# Nanobody substitutions against a Cereibacter histidine kinase domain

The surface covered by this nanobody consisted of loops, short stretches of strand and adjoining helices, on a sequence from a Cereibacter signal transduction histidine kinase. All structures and outcomes here came from computation, and none was measured experimentally.

Target: MEQTQENRTRVLVVDDQYLIAMDLVCMLEQLGYSPVGPAASVAEALATLARDGADLALLDETLAGESALPVAMRLQEQGIPFVVVSGHVRSISGNPLLQAARRLEKPLTNKRLAETLMLLRDARK

Starting nanobody: QVQLVEYGGGSVQAGGYLRLSCVASGSISRLNYMGWYRQAPGKERELVASIYSDGDINYADSVKGRFTISRDNAKNTVYLQMNSLKPEDTAVYYCAAAKIEYPPTVYWGQGTQVTVSS

In silico complex, binder last:
């Protein structure tokens, strides 16, 4: 896997808990990925995705008390693989996209994050 | 290419019971999620109950203690036992299923009407 500063795989981080989001950003950089965001709300995530794009995403299920479903739907529309990063109660939304998505439990380790990112990269192909 | 067929809808009086079933067919390998959703007139569709292939189960608060979801993996069938039915349970009930993918691919049944009269 060849990575340069300009060609690193871009990973959108969507999480409203600031310290967790910054830990993810730091882990992504250490693993050779390019963080996009972090975004702390549905509106911010959608704007960030439209502006910067992304190759993969790490998505919290709820953002400031609202469902992350609109972000998940946009990622699906654009063919961007994602996992849900959460230890929260599962959504009761009428759309099963978030409920059926692969979950990565907090707290995260570099090893688990690296393994999950490899799975997501393989899904793109 | 997963087809979902629902059975068991109908009309009952309040306090009664119904059992729904949903049979999955087609390309059903790695079908890791199955669930029941419902939509009442004028309302948004909502989750009723879900079950994962590892046995994890989730219920909406409004049905806890009255409804039971179960799964027969050999028959690729999910069931919803609905006891102590109330008029508020009147809705079209939909079966949904999803495969392990990124993002998951979701399949829907056509829905079956459940009507609970006073």
């Amino acid at each position: 896997m060849e990575q340069t500063q300009e060609n690193r795989t871009r990973v959108l981080v969507v999480d409203d808990q600031y310290l967790i989001a910054m830990d993810l950003v730091c882990m992504l950089e250490q693993l050779g990925y390019s963080p996009v965001g972090p975004a702390a709300s549905v509106a911010e995530a959608l704007a960030t995705l439209a502006r910067d794009g992304a190759d993969l995403a790490l998505l919290d299920e709820t953002l400031a008390g609202e469902s992350a479903l609109p972000v998940a739907m946009r990622l699906q529309e654009q063919g961007i693989p994602f996992v849900v990063v959460s230890g929260h109660v599962r959504s009761i939304s009428g759309n099963p996209l978030l409920q059926a998505a692969r979950r990565l439990e907090k707290p995260l380790t570099n090893k688990r994050l690296a393994e999950t990112l490899m799975l997501l990269r393989d899904a793109r192909k | 290419q997963v087809q979902l067929v629902e059975y068991g809808g109908g009309s009952v009086q309040a306090g009664g019971y119904l059992r729904l079933s949903c049979v999955a067919s087609g390309s059903i390998s790695r079908l890791n999620y199955m669930g029941w959703y419902r939509q009442a007139p004028g309302k948004e569709r909502e989750l009723v109950a879900s079950i994962y292939s590892d046995g994890d189960i989730n219920y909406a608060d409004s049905v806890k203690g009255r409804f039971t979801i179960s799964r027969d993996n050999a028959k690729n069938t999910v069931y919803l036992q609905m006891n102590s039915l109330k008029p508020e349970d009147t809705a079209v009930y939909y079966c949904a299923a999803a495969k392990i993918e990124y993002p998951p691919t979701v399949y829907w049944g056509q829905g079956t009407q459940v009507t609970v009269s006073s």

Numbering is sequential along each chain and follows no antibody scheme. Initially, the binder's CDR3 lay across target residues including Phe82, Leu97, Arg102 and Leu120, while its framework met the target loop around Gly94 and Pro96. Each mutant was built on and compared with the baseline, the best design up to that point.

## I100T

I100T gave a predicted gain and became the baseline. This CDR3 position made no persistent target contact as either Ile or Thr, so the contacts did not explain the result. A small polar side chain may simply have suited the loop better.

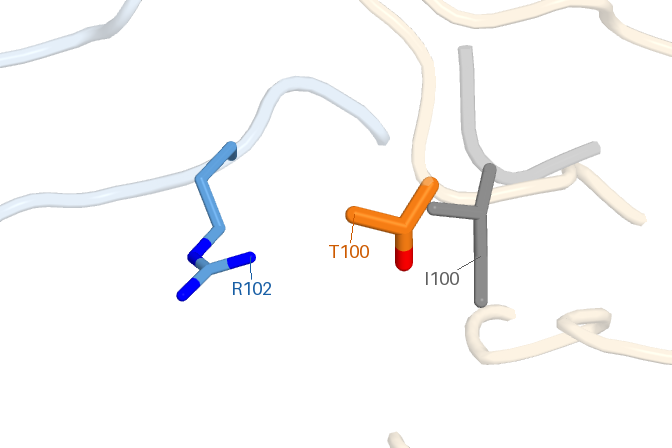
I100T near target Arg102, with the old side chain in gray, the new one in orange and the target in blue. Dashes in these pictures mark polar contacts in a single prediction; the discussion ignores those that don't recur across predictions.

## T105S

With T105S, predicted affinity fell, and the mutant was dropped. Neither side chain at this CDR3 position held a target contact. Elsewhere, binder Asn58 gained packing on target Arg90, but binder Arg45 and Leu47 lost their hydrogen bonds to the backbone of target Gly94 and Ile92, suggesting a shifted pose.

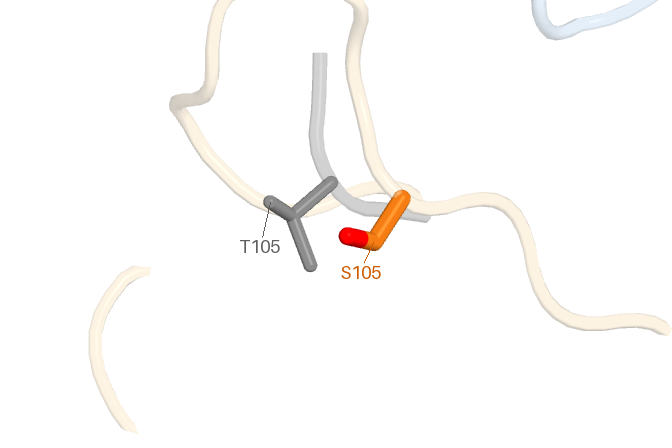
T105S, with no target residue close enough to show.

## Y33L/Y52K/D56T

Y33L/Y52K/D56T was predicted to bind far worse and was discarded. In the baseline, CDR1 Tyr33 packed against target Gln99 and Ala100, CDR2 Tyr52 hydrogen-bonded to the Gln99 backbone, and CDR2 Asp56 formed a salt bridge with target Arg90. Removing both rings and the acid together may have cost too much, but the mutant had no reliable pose to inspect.

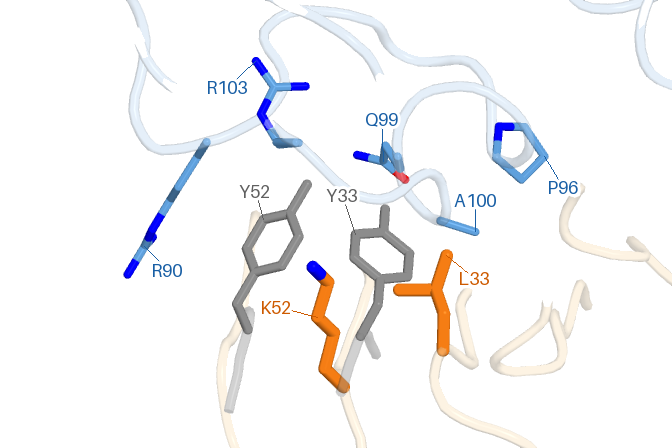
Y33L and Y52K near target Arg90, Pro96, Gln99, Ala100 and Arg103.

## A98I/E101G/T105S

A large predicted loss followed A98I/E101G/T105S, all in CDR3, and the baseline stayed. Binder Ala98 had only grazed target Ala100, while binder Glu101 and Thr105 had no lasting contacts. The mutant could not be placed with confidence, leaving the cause unclear.

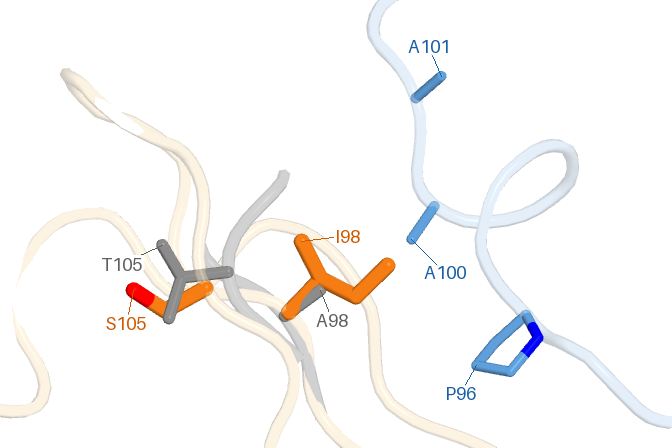
A98I and T105S overlaid on the earlier design's pose, near target Pro96, Ala100 and Ala101.

## P103I

P103I was predicted to be harmful and was set aside. In CDR3, Pro103 had packed on target Gln76 and Phe82, whereas Ile reached Gln76, Gly79, Ile80 and Pro81. Binder Tyr102 gained a backbone hydrogen bond with target Phe82, but the framework contacts with target Gly94 and Ile92 disappeared. In this background, the trade apparently did not pay.

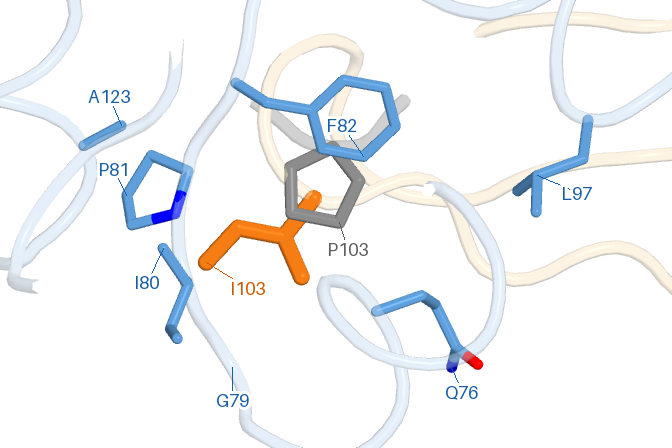
P103I among target Gln76, Gly79, Ile80, Pro81 and Phe82.

## P104G

Predicted affinity fell sharply with P104G, which was rejected. CDR3 Pro104 had rested on a nonpolar patch formed by target Leu97, Ala100 and Ala101. Glycine removes both that packing surface and proline's backbone restraint, either of which could explain why no convincing pose emerged.

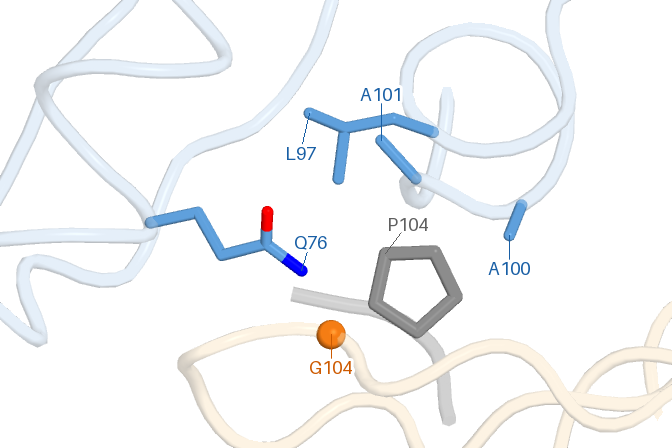
P104G beside target Gln76, Leu97, Ala100 and Ala101.

## Y52Q/T100Q/Y102Q

Y52Q/T100Q/Y102Q produced a predicted loss and was not kept. Binder Gln52 preserved the hydrogen bond to target Gln99, and binder Gln100 just brushed target Arg102. Binder Tyr102 had packed on target Pro81, Val83, Arg102, Leu120 and Ala123 and hydrogen-bonded to Arg102. Gln there retained only Pro81, Leu120 and Ala123, plausibly a poorer fit to this largely hydrophobic site. The framework hydrogen bonds to target Gly94 and Ile92 also went.

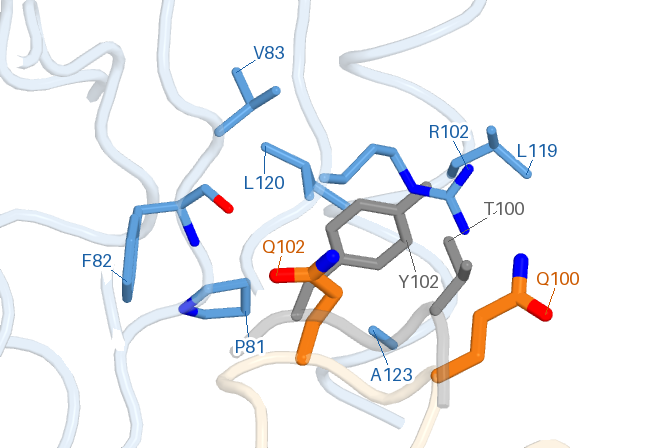
Y102Q and T100Q near target Pro81, Val83, Arg102, Leu120 and Ala123.

## Y52T/D56S/Y102F

Y52T/D56S/Y102F was predicted to bind worse, so the baseline held. Binder Phe102 kept the ring's packing and added target Leu119, but could not hydrogen-bond to target Arg102 through its side chain. The shorter CDR2 residues lost their links to target Gln99 and Arg90, and the framework let go of target Gly94 and Ile92. No single substitution could be blamed.

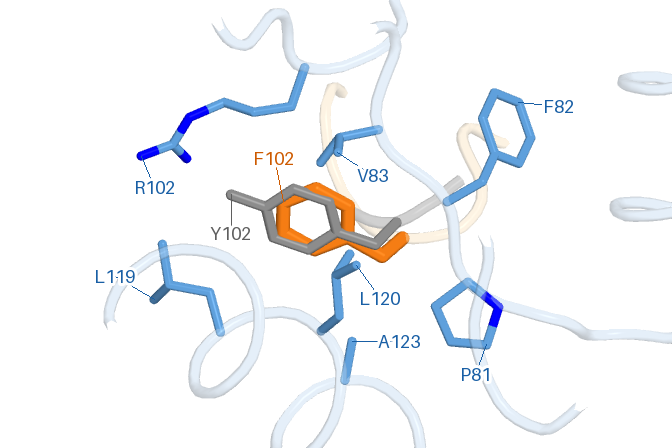
Y102F among target Pro81, Val83, Arg102, Leu119, Leu120 and Ala123.

## Y52S/A98G/Y102H

Y52S/A98G/Y102H was predicted to be very harmful and went no further. Without a dependable pose, the explanation was tentative. Binder His102 offered a smaller, more polar ring to the hydrophobic site, Ser52 may have fallen short of target Gln99, and Gly98 may have loosened CDR3.

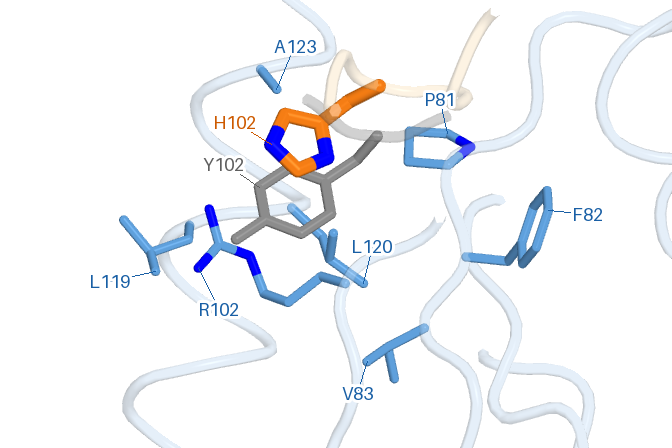
Y102H near target Pro81, Val83, Arg102, Leu119, Leu120 and Ala123.

## Y33F

Y33F was predicted to be harmless but brought no clear advantage, so Tyr stayed. Phe packed on target Gln99 and Ala100 just as Tyr had, suggesting that the hydroxyl contributed little.

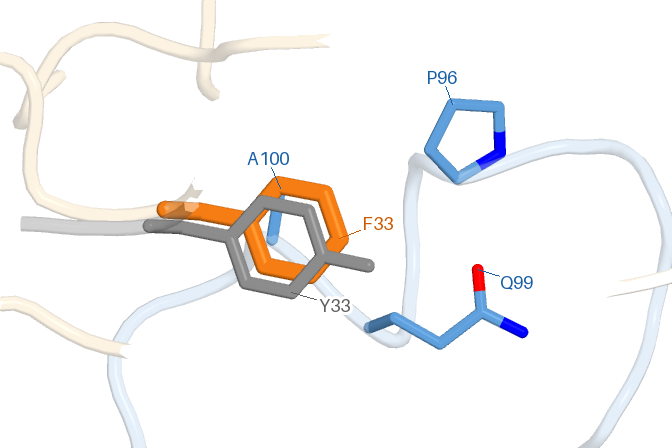
Y33F beside target Pro96, Gln99 and Ala100.

## Y52T/E101G/P103I

Predicted affinity rose with Y52T/E101G/P103I, making it the new baseline. Where binder Glu101 had made no stable contact, Gly formed backbone hydrogen bonds with target Ala100 and Arg102. Binder Ile103 packed on target Gln76, Gly79 and Pro81, binder Tyr102 bonded to the target Phe82 backbone, and binder Thr100 settled against target Ala100. Meanwhile, binder Thr52 gave up target Gln99, and binder Arg45 released target Gly94.

Glycine's flexibility may have let the loop pair with the target backbone. However, each substitution had already appeared in a mutant with a predicted loss, so the benefit seemed to depend on the combination.

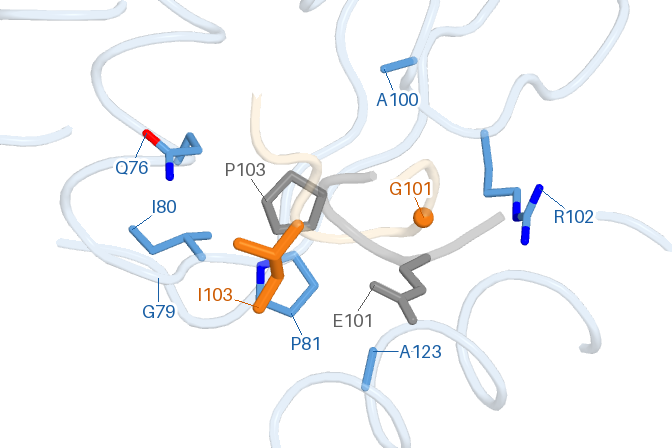
P103I and E101G near target Gln76, Gly79, Pro81, Ala100 and Arg102.

## N32S

N32S led to a predicted loss and was left behind. Neither residue at this CDR1 position engaged the target consistently, so the contacts offered no explanation.

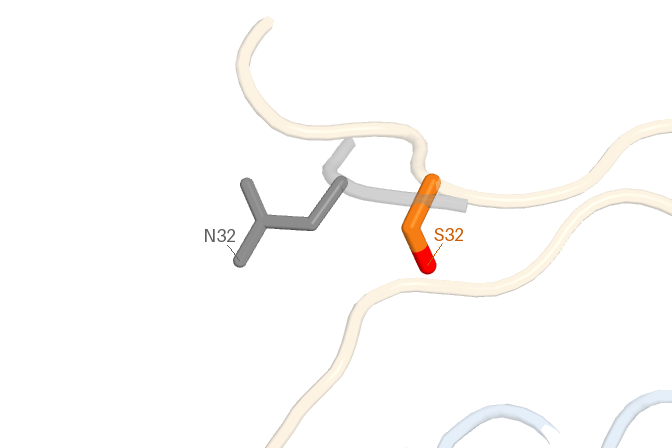
N32S, with no target residue within drawing distance.

## R30S/G101E/Y102F

R30S/G101E/Y102F lowered predicted affinity and was not adopted. CDR1 position 30 stayed off the target, and binder Phe102 reproduced the tyrosine's contacts. Restoring binder Glu101 replaced the backbone hydrogen bonds to target Ala100 and Arg102 with glancing contact. That seemed the likeliest cause, although it was not isolated and binder Thr100 gained a hydrogen bond to target Ala100.

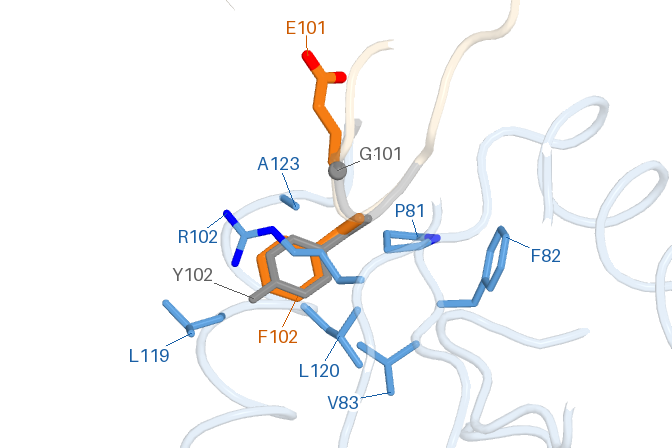
Y102F and G101E near target Phe82, Val83, Arg102, Leu119, Leu120 and Ala123.

## L31F/A98I/T105S

L31F/A98I/T105S gave a large predicted gain and took over as the baseline. CDR1 position 31 had no sustained contact before or after, and binder Ile98 only skimmed target Pro96 and Ala100. Binder Ser105 packed on target Gln76, which Thr had merely brushed, and the binder Val106 backbone gained a hydrogen bond to Gln76. Binder Ile103 exchanged Gln76 for target Ala123, while binder Tyr33 and Tyr37 lost packing on target Pro96 and Gly94, respectively.

CDR3 may have seated better against Gln76. Since T105S alone and A98I/E101G/T105S had both given predicted losses earlier, the surrounding sequence evidently mattered.

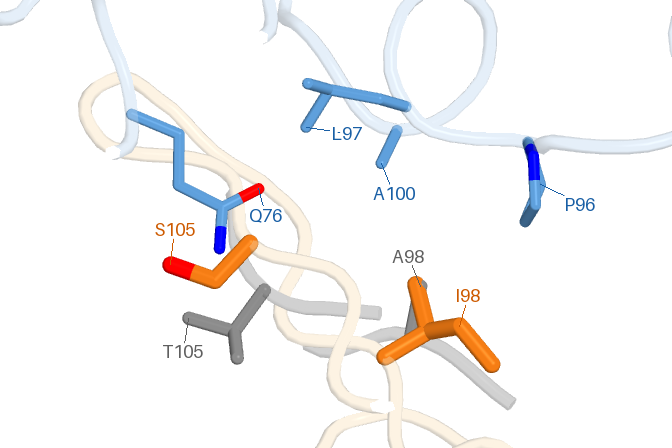
T105S and A98I near target Gln76, Pro96, Leu97 and Ala100.

## Y33K/K99F/Y107L

Y33K/K99F/Y107L was predicted to bind much worse and was discarded. Binder Lys33 and CDR3 Leu107 lost the tyrosines' faint contacts with target Pro96 and Gln76, while binder Phe99, like Lys, only grazed target Ala100. The damage may have been indirect: binder Val106 lost its hydrogen bond to target Gln76, and binder Ile103 and Trp108 came off target Ala123 and Asn95.

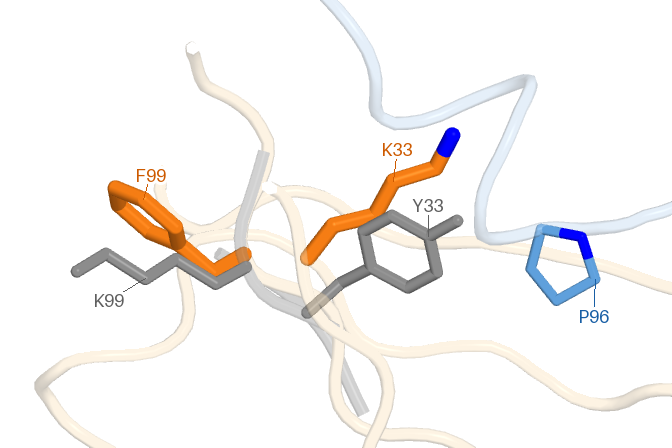
K99F and Y33K near target Pro96.

## What the predictions favored at this surface

The best design carried L31F/Y52T/A98I/I100T/E101G/P103I/T105S. It had a confidently modelled interface and was predicted to bind far better than the starting nanobody.

Final nanobody: QVQLVEYGGGSVQAGGYLRLSCVASGSISRFNYMGWYRQAPGKERELVASITSDGDINYADSVKGRFTISRDNAKNTVYLQMNSLKPEDTAVYYCAAIKTGYIPSVYWGQGTQVTVSS

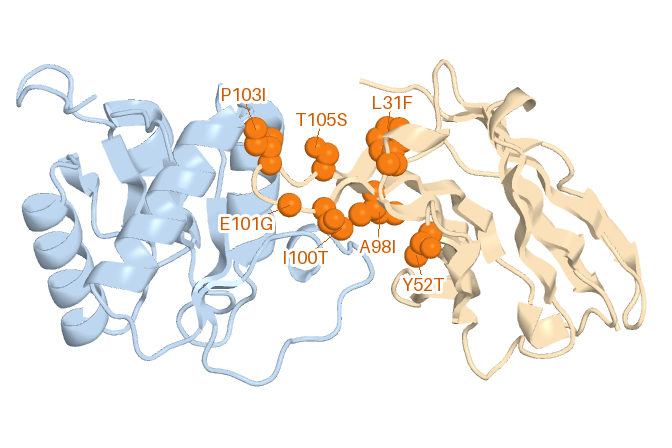
The final complex, with the target in pale blue, the binder in pale orange and side chains that differ from the start as orange spheres.

The predictions favored an interface carried by CDR3. Binder position 102 suited a large aromatic ring, here Tyr, against target Val83, Arg102, Leu119, Leu120 and Ala123. Binder Pro104 covered target Phe82, Leu97, Ala100 and Ala101, with the nonpolar binder Ile103 on target Pro81 and Ala123. Binder Val106 and framework Tyr37 and Trp108 supplied hydrophobic packing around target Pro96.

Small residues completed the modelled fit: binder Thr100 against target Ala100, binder Gly101 pairing with the target backbone, and binder Ser105 against target Gln76. Backbone hydrogen bonds from binder Tyr102 to target Phe82 and from binder Val106 to target Gln76 also held the loop.

The clearest substitution to avoid was P104G, and N32S was also predicted to be harmful by itself. Polar replacements at binder 102 and nonaromatic ones at binder 33 were disfavored, though only tested in combinations. Ile103 and Ser105 each gave a predicted loss when introduced alone, so the predictions supported them only alongside their partner substitutions.